Researcher: How does an antibody grip a mostly helical surface where leucine, isoleucine and small alanines lie among acidic and polar side chains? That is the problem posed by this site on a bacterial response regulatory domain-containing protein.

The target sequence is: MQIGVDSQRSIENKRVFVVESDEINSMGLQFMLADENETHVLSSVSAAIDKSQAWPPHLVLLGIGLIRSEGATLINLIKAAMNNVRILLVCDSADDSAVKAALAQGADGTLLTPLRIETVRRKVDSALGRAVPISIPVVRS

The starting antibody Fv is: VH: QVQLQESGPGLVKPSQTLSLTCSFSGFPFNNALIGIGWIRQPSGKGLEWLAHIYARGVKFYNPSLKSRLTISKDTSKNQVSLKITSVTAADTAVYFCAHFWLSKSSQDYWGQGTLVTVSS VL: DIQMTQSTSSLSASVGDRVTITCRASQSIYNYLNWYQQKPGKAVKLLIYYASSLLSGVPSRFSGSGSGTDYTLTISSLQQEDFATYFCQQGDPADLTFGQGTKLEIK

Co-folded model of the target and the binder:
């Protein structure tokens, strides 16, 4: 759904990798982000590293399941393989010890499930360093 | 069975480049989470990690030595190599190669080491 | 750079003793802490990874504990083959660092 697209068309397209083993989450993220970003869905970190050689991403959305199975040190591998990449963890709780460990290793934030399009787009825009979001002016005059 | 074996020059003169080779077998070097790298131990001192390289070519270097180190791989020969430039007596050590498993974040298997002496 | 400190450089003990070796990190390392055993003339051997996970084939008398910055290796009943040097290591793959080692000697 692209409500408000004309008002936001100045946003530069950026390359976003969705690295998430949960198919519902990965398809949902692709749907929410593909109109404003070059979005690629990858089921493994190995596939993401391979793709990044020709298509270096600006942002990786990383499923917490991969951290649980492969360890929070995976963050270091991704950051070393992908220059200047930002990483958001797709997870169901910020209080999870795996999430805390990944943030300590250099992940840049979280996307909490269940995924909401407005929240996902806002967090992604912030992680990509997109220019000032349109402020809703407080009535001052 | 996993095996790693170091080879090196034994003796290197100061200011030269030290070249080391790790020959390995008993595991496929195609898993993105497996690295192979180098640790050294100067006489009477502890262990110092130097570098490791993953199957996909991602490299990590000890930040304090990074400007002098080059790690590379030759997958057709099952070899990982390390070069250390501008060696001094401080680089005299036993050099180990080791398998690194990212999900454990540990060196699970080590070679027996090779002594390198830097002397004129 | 994370510094790992093993405050005891050498311990003397007898077969059958319970031995504790300590390791302190300069900052929290989230249980990414390994223990290694080194004997002269033999390959270095991983004993414990992730603070407390015993590597397959390592005797159950070895155990690891700790969290945050403070970690411990325990040998519950020392055997003759356990006299060696023990190193801790923090597991940041971008800057792996070892403690200075603790030599366990027969008394």
């Amino acid at each position: 759904m692209q409500i408000g697209v004309d008002s936001q068309r100045s946003i530069e397209n950026k390359r976003v990798f969705v690295v998430e083993s949960d198919e519902i989450n990965s398809m949902g993220l692709q749907f929410m982000l593909a109109d404003e970003n070059e979005t690629h869905v990858l089921s493994s970190v190995s596939a993401a590293i391979d793709k990044s050689q020709a298509w270096p991403p600006h942002l990786v959305l990383l499923g917490i399941g991969l951290i649980r199975s492969e360890g929070a040190t995976l963050i270091n591998l991704i950051k070393a393989a992908m220059n200047n990449v930002r990483i958001l963890l797709v997870c169901d709780s910020a209080d999870d010890s795996a999430v805390k460990a990944a943030l300590a290793q250099g992940a840049d934030g979280t996307l909490l499930t269940p995924l909401r399009i407005e929240t996902v787009r806002r967090k992604v825009d912030s992680a990509l360093g997109r220019a000032v979001p349109i402020s809703i002016p407080v009535v001052r005059s | 069975q996993v095996q790693l074996q170091e080879s090196g020059p034994g003796l290197v003169k100061p200011s030269q480049t030290l070249s080391l080779t790790c020959s390995f077998s008993g595991f496929p070097f195609n898993n993105a989470l497996i690295g192979i790298g180098w640790i050294r131990q100067p006489s009477g001192k502890g262990l110092e990690w130097l570098a490791h390289i993953y199957a996909r070519g991602v490299k990590f270097y000890n930040p304090s030595l990074k400007s002098r180190l080059t790690i590379s791989k030759d997958t057709s020969k099952n070899q990982v190599s390390l070069k250390i430039t501008s060696v001094t007596a401080a680089d005299t050590a036993v050099y180990f190669c080791a398998h690194f498993w990212l999900s454990k974040s540990s060196q699970d298997y080590w070679g027996q080491g090779t002594l390198v002496t830097v002397s004129s | 750079d994370i510094q790992m400190t093993q405050s005891t450089s050498s311990l003397s003990a007898s077969v059958g003793d319970r031995v504790t070796i300590t390791c302190r990190a300069s900052q929290s390392i989230y249980n990414y802490l390994n223990w290694y055993q080194q004997k002269p003339g033999k390959a270095v051997k991983l004993l414990i990874y992730y603070a407390s996970s015993l590597l397959s084939g390592v005797p159950s008398r070895f155990s690891g504990s700790g969290s945050g910055t403070d970690y411990t290796l325990t040998i519950s009943s020392l055997q003759q083959e356990d006299f060696a040097t023990y190193f801790c290591q923090q597991g940041d793959p971008a800057d792996l660092t070892f403690g200075q080692g603790t030599k366990l000697e027969i008394k």

Modeller: Every structure, contact and outcome here comes from prediction, and none from measurement. Numbering runs sequentially along each chain, not by an antibody scheme.

Researcher: One step puts valine in place of VH Tyr54, arginine in place of VH Ser103 and tyrosine in place of VL Pro93. On the target, Tyr54 touches Leu77, Ser103 touches Glu70, and Pro93 rests on Thr73 and Asn76. What happens?

Modeller: The variant ranks far lower than the start, which stays in place. No reliable complex emerges. Valine may fall short of Leu77, or the larger residues may crowd the interface.

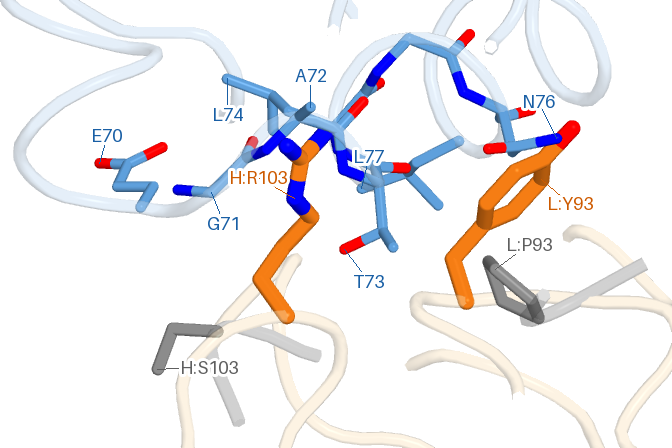
Tyrosine in place of VL Pro93 and arginine in place of VH Ser103 near target Glu70, Thr73 and Asn76, with old side chains gray, new ones orange and target residues blue. Only one of the repeated predictions is pictured each time, with dashes for its possible hydrogen bonds; the text counts only contacts that most of the models share.

Researcher: What about leucine in place of VH Lys104, which has no stable contact, and serine in place of VL Pro93, over target Thr73 and Asn76?

Modeller: Predicted affinity increases, making this the best design so far. Leu104 lies against target Gly71 and forms a backbone-to-backbone hydrogen bond with Ser69, while Ser93 only grazes the target. VH Ala32 gains a hydrogen bond to target Ser46, though VH Arg56 and Leu102 lose theirs. The VH CDR3 loop may sit more comfortably, but neither substitution can be credited alone.

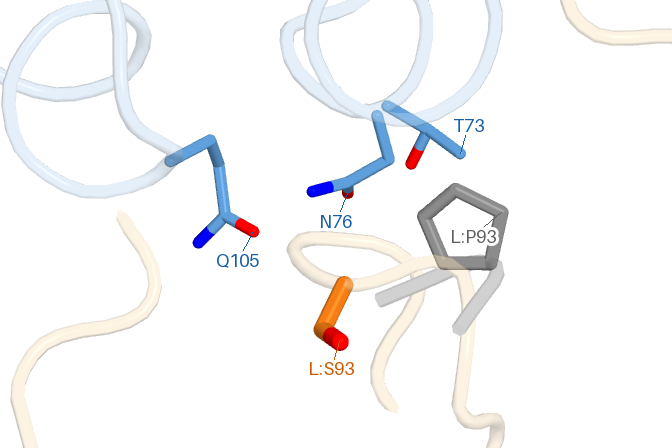
Serine in place of VL Pro93, beside target Thr73, Asn76 and Gln105.

Researcher: With those kept, take serine in place of VH Tyr54, asparagine in place of VH Leu102 and arginine in place of VL Tyr30. Tyr54 meets target Leu77, Leu102 covers target Thr73, Leu74 and Leu77, and Tyr30 covers target Lys100, Ala101 and Ala104.

Modeller: Together they are predicted to diminish binding greatly, and the antibody's placement becomes uncertain. Polar side chains probably make poor covers for the target's leucines and alanines.

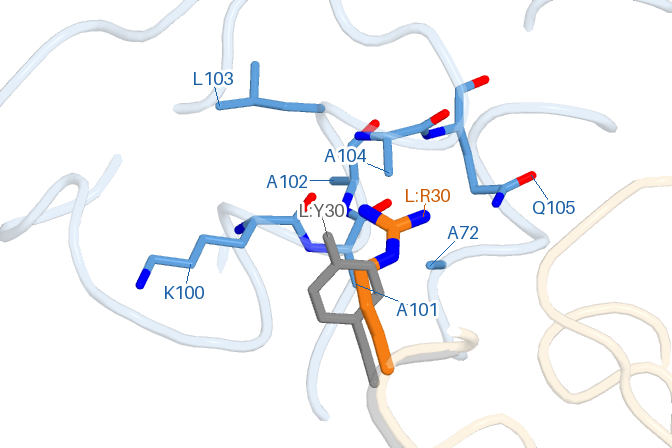
Arginine in place of VL Tyr30, near target Lys100, Ala101 and Ala104.

Researcher: And tryptophan in place of both VH Phe60 and VH Ser103? The phenylalanine lies on target Asn76 and Ala80, and the serine now hydrogen-bonds to the backbone of target Ser69.

Modeller: That ranks far lower, with no dependable structure to inspect. Tryptophan's double ring may be too bulky at either position.

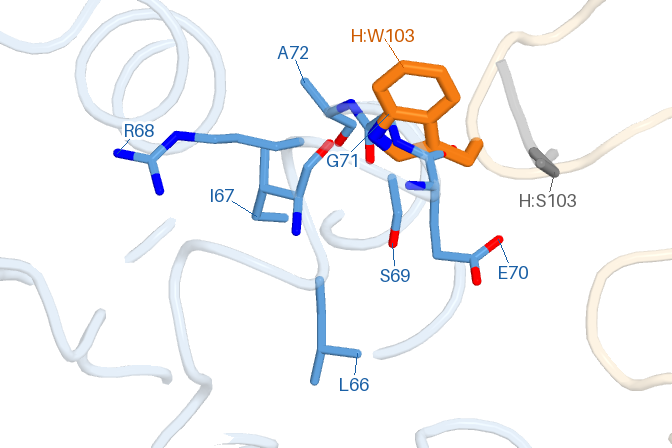
Tryptophan in place of VH Ser103, near target Ser69, Glu70 and Gly71.

Researcher: Consider aspartate in place of VH Asn31, glutamine in place of VH Arg56 and alanine in place of VL Tyr30. Asn31 brushes target Ser46, Arg56 touches target Ile49 and forms a salt bridge with Asp50, and Tyr30 covers the patch around target Ala101.

Modeller: Predicted affinity decreases sharply, and the new contacts cannot be trusted. Glutamine cannot form the salt bridge, aspartate adds negative charge near an acidic surface, and alanine gives up the ring. Any of these could contribute.

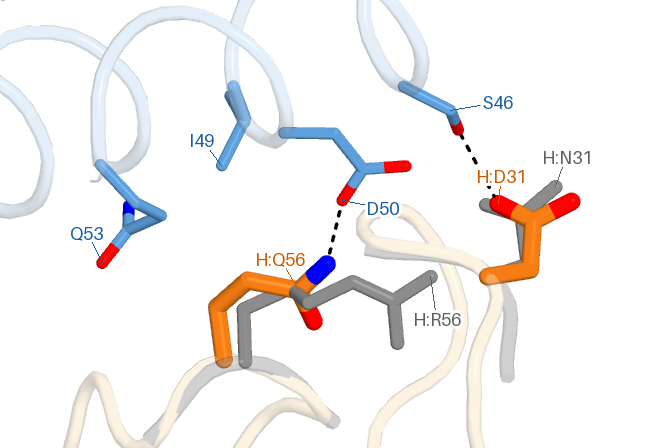
Glutamine in place of VH Arg56 and aspartate in place of VH Asn31, with target Ser46, Ile49 and Asp50.

Researcher: What follows from glutamate in place of VH Leu33, which touches target Glu70, and isoleucine in place of VH Leu102, on target Thr73, Leu74 and Leu77?

Modeller: The pair ranks far lower and yields no convincing complex. Glutamate may repel Glu70, and isoleucine, which branches nearer the backbone, may not fit where leucine does.

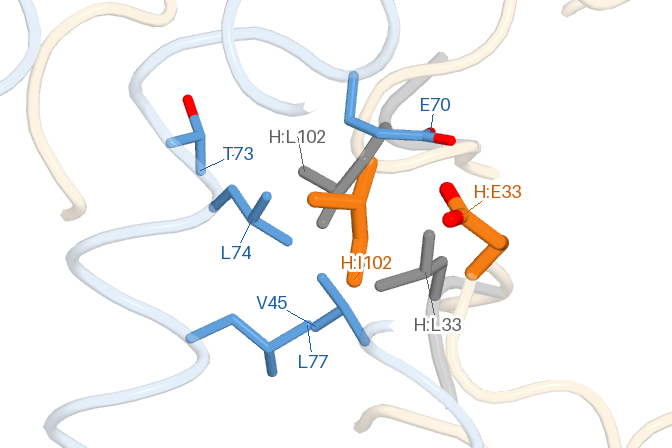
Isoleucine in place of VH Leu102 and glutamate in place of VH Leu33, near target Glu70, Leu74 and Leu77.

Researcher: Another step has glutamine in place of VH Tyr54, over target Leu77, and methionine in place of VL Tyr30, over target Lys100, Ala101 and Ala104.

Modeller: These are predicted to diminish binding severely, leaving the bound arrangement unresolved. Both trade a flat ring for a flexible chain, which may cover a helix face less well.

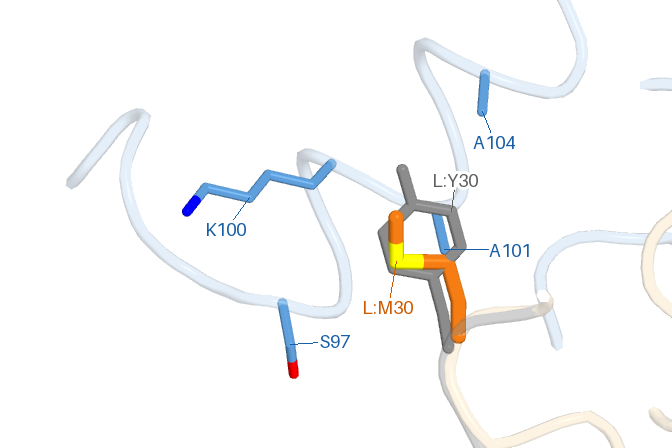
Methionine in place of VL Tyr30, with target Ser97, Lys100, Ala101 and Ala104.

Researcher: How about leucine in place of VH Asn31, at the edge of target Ser46, and glutamate in place of VH Phe60, against target Asn76 and Ala80?

Modeller: Predicted affinity decreases steeply, so the best design so far is unchanged. There is no trustworthy complex, but a charge against the methyl group of Ala80 would plausibly be costly.

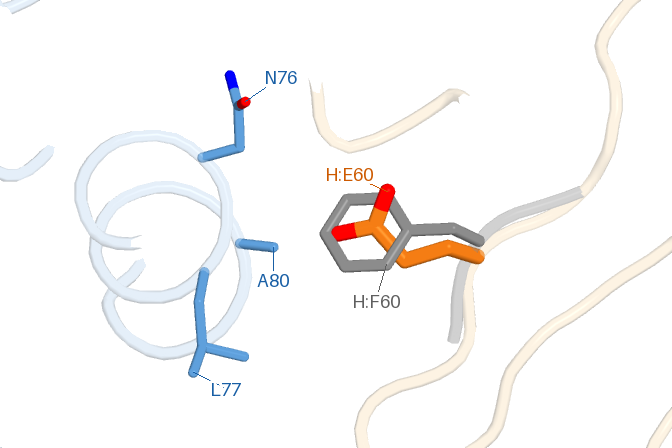
Glutamate in place of VH Phe60, near target Asn76, Leu77 and Ala80.

Researcher: What of glutamine in place of VH Ile34 and serine in place of VL Asn31? Neither original residue touches the target consistently.

Modeller: This ranks far higher, and both substitutions carry forward. The new residues make no stable contact either. Elsewhere, VH Asn31 gains a hydrogen bond to target Ser46 and VH Leu104 reaches target Glu70, while VL Gly91 loses a backbone hydrogen bond to target Thr73. These shifts hardly explain so large a gain, though an indirect effect on loop shape is possible.

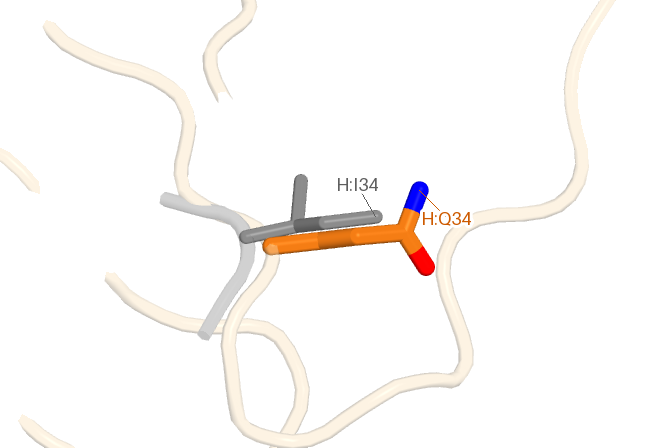
Glutamine in place of VH Ile34, with no target residue close enough to be drawn.

Researcher: From there, take lysine in place of VH Ser103 and serine in place of VL Ala94. Ser103 now only skims target Ser69 and Glu70, while Ala94 rests on target Asn76 and hydrogen-bonds to it through its backbone.

Modeller: The variant ranks lower and is not kept. Lys103 lies against Glu70 and Ser94 still touches Asn76, but the backbone hydrogen bond is gone. VH Leu102 also loses target Leu77, and VH Leu104 loses target Ser69. Both CDR3 loops may shift, at a cost that lysine beside a glutamate does not repay.

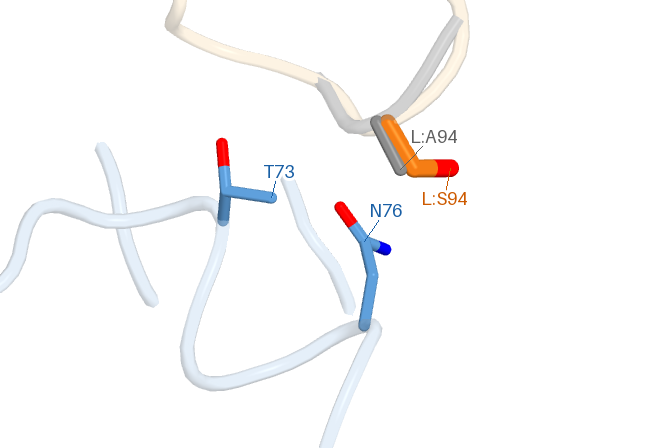
Serine in place of VL Ala94, beside target Thr73 and Asn76.

Researcher: And tyrosine in place of VH Leu33 with threonine in place of VH Ser103? The leucine lightly contacts target Val45, Glu70, Leu74 and Leu77, and the serine grazes target Ser69 and Glu70.

Modeller: A large decrease in predicted affinity follows, with no credible placement on the target. Tyrosine may not fit among those neighbours, or threonine's branch may disturb its loop.

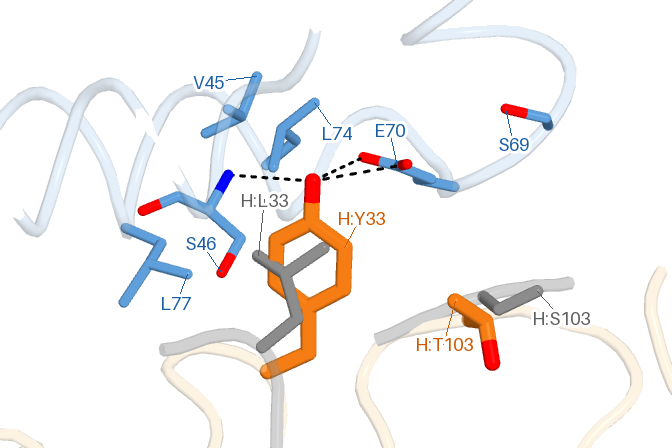
Tyrosine in place of VH Leu33 and threonine in place of VH Ser103, with target Val45, Ser69, Glu70 and Leu74.

Researcher: Suppose there is proline in place of VH Leu104, aspartate in place of VL Gly91 and leucine in place of VL Asp92. Leu104 lies along target Ser69, Glu70 and Gly71, with its backbone bond to Ser69. Gly91 brushes target Thr73, and Asp92 hydrogen-bonds to target Gln105.

Modeller: That combination is predicted to boost binding and becomes the best design so far. Leu92 sits against target Ala101 and Gln105, and VH Ser103 settles on target Glu70. Pro104 only grazes Glu70, as Asp91 does Thr73. Nonpolar contact at Ala101, or a loop stiffened by proline, may outweigh the lost hydrogen bonds.

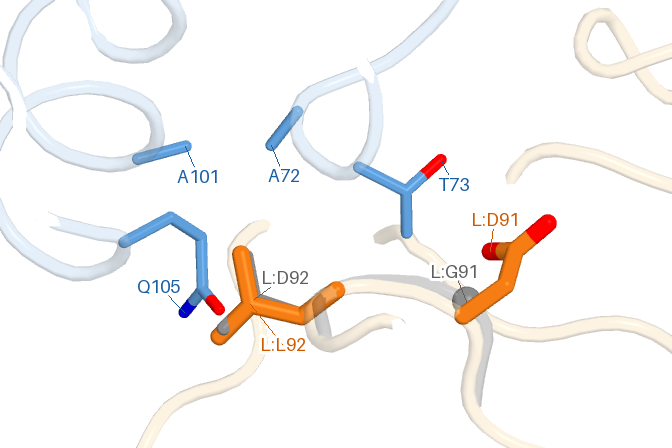
Leucine in place of VL Asp92 and aspartate in place of VL Gly91, near target Thr73, Ala101 and Gln105.

Researcher: On that design, what about threonine in place of VL Asp91, close to target Thr73, and phenylalanine in place of VL Leu92, on target Ala101 and Gln105?

Modeller: Predicted affinity is about unchanged, so aspartate and leucine stay. Thr91 scarcely meets Thr73. Phe92 spreads over target Ala72, Ala101, Ala104 and Gln105, with a backbone hydrogen bond to Gln105, but VL Tyr32 loses its contact with Ala101. The ring may partly replace packing that already exists.

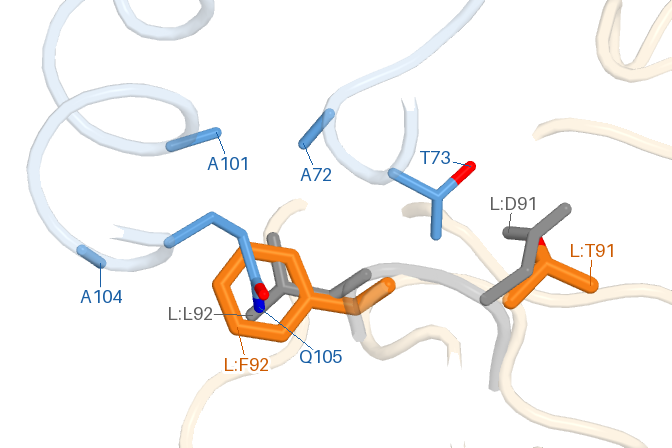
Phenylalanine in place of VL Leu92 and threonine in place of VL Asp91, with target Ala72, Thr73, Ala101 and Gln105.

Researcher: Take methionine in place of VH Phe60, glycine in place of VH Ser103 and asparagine in place of VL Leu92. Phe60 covers target Asn76, Leu77 and Ala80. Ser103 touches target Glu70 and bonds to the Ser69 backbone, and Leu92 meets target Ala101 and Gln105.

Modeller: It ranks far lower. Met60 keeps only Asn76, while Gly103 and Asn92 make backbone hydrogen bonds to Glu70 and Gln105 respectively. VL Ala94 loses its bond to Asn76. The new bonds probably fail to make up for the lost packing.

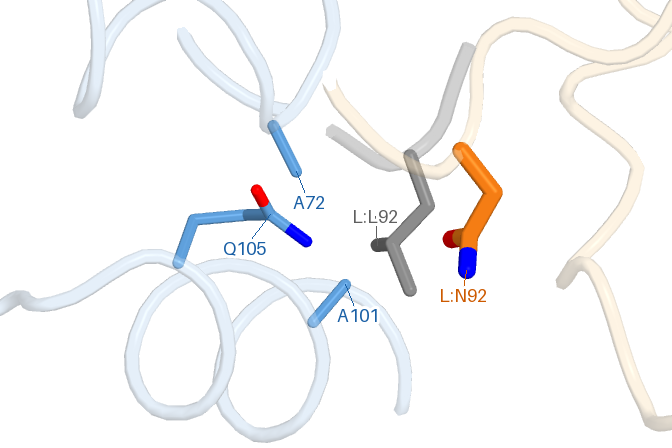
Asparagine in place of VL Leu92, near target Ala72, Ala101 and Gln105.

Researcher: Which design comes out best overall?

Modeller: The one carrying VH Gln34 and Pro104 with VL Ser31, Asp91, Leu92 and Ser93. It ranks far higher than the start, and its interface is predicted with confidence.

Its sequence is: VH: QVQLQESGPGLVKPSQTLSLTCSFSGFPFNNALQGIGWIRQPSGKGLEWLAHIYARGVKFYNPSLKSRLTISKDTSKNQVSLKITSVTAADTAVYFCAHFWLSPSSQDYWGQGTLVTVSS VL: DIQMTQSTSSLSASVGDRVTITCRASQSIYSYLNWYQQKPGKAVKLLIYYASSLLSGVPSRFSGSGSGTDYTLTISSLQQEDFATYFCQQDLSADLTFGQGTKLEIK

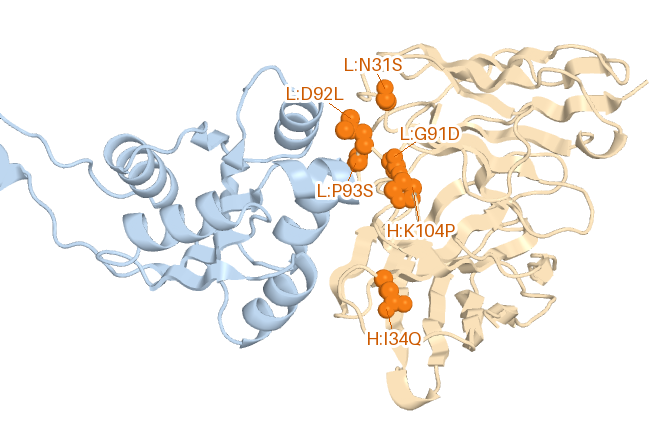
The whole final complex, with the target pale blue, the binder pale orange and the side chains that differ from the start as orange spheres.

Researcher: What does this target want from a binder?

Modeller: The substitutions all come in groups, so each position's role is an inference. The predictions favor nonpolar cover around target Leu77, from aromatic VH Tyr54 and Phe60 and aliphatic VH Val58 and Leu102, with VH Leu33 nearby. Around target Ala101 they favor the rings of VL Tyr30 and Tyr32, plus leucine or phenylalanine at VL position 92.

Polar contacts border these patches. VH Arg56 pairs with target Asp50, VH Asn31 and the Ala32 backbone bond to target Ser46, small VH Ser103 bonds to target Ser69, and the VL Ala94 backbone bonds to target Asn76. The predictions also favor keeping VH Gln34 and VL Ser31 together, despite their lack of steady contact. They disfavor combinations that strip away the rings or the salt bridge, put polar groups on the nonpolar patches, or enlarge VH Leu33 or Ser103.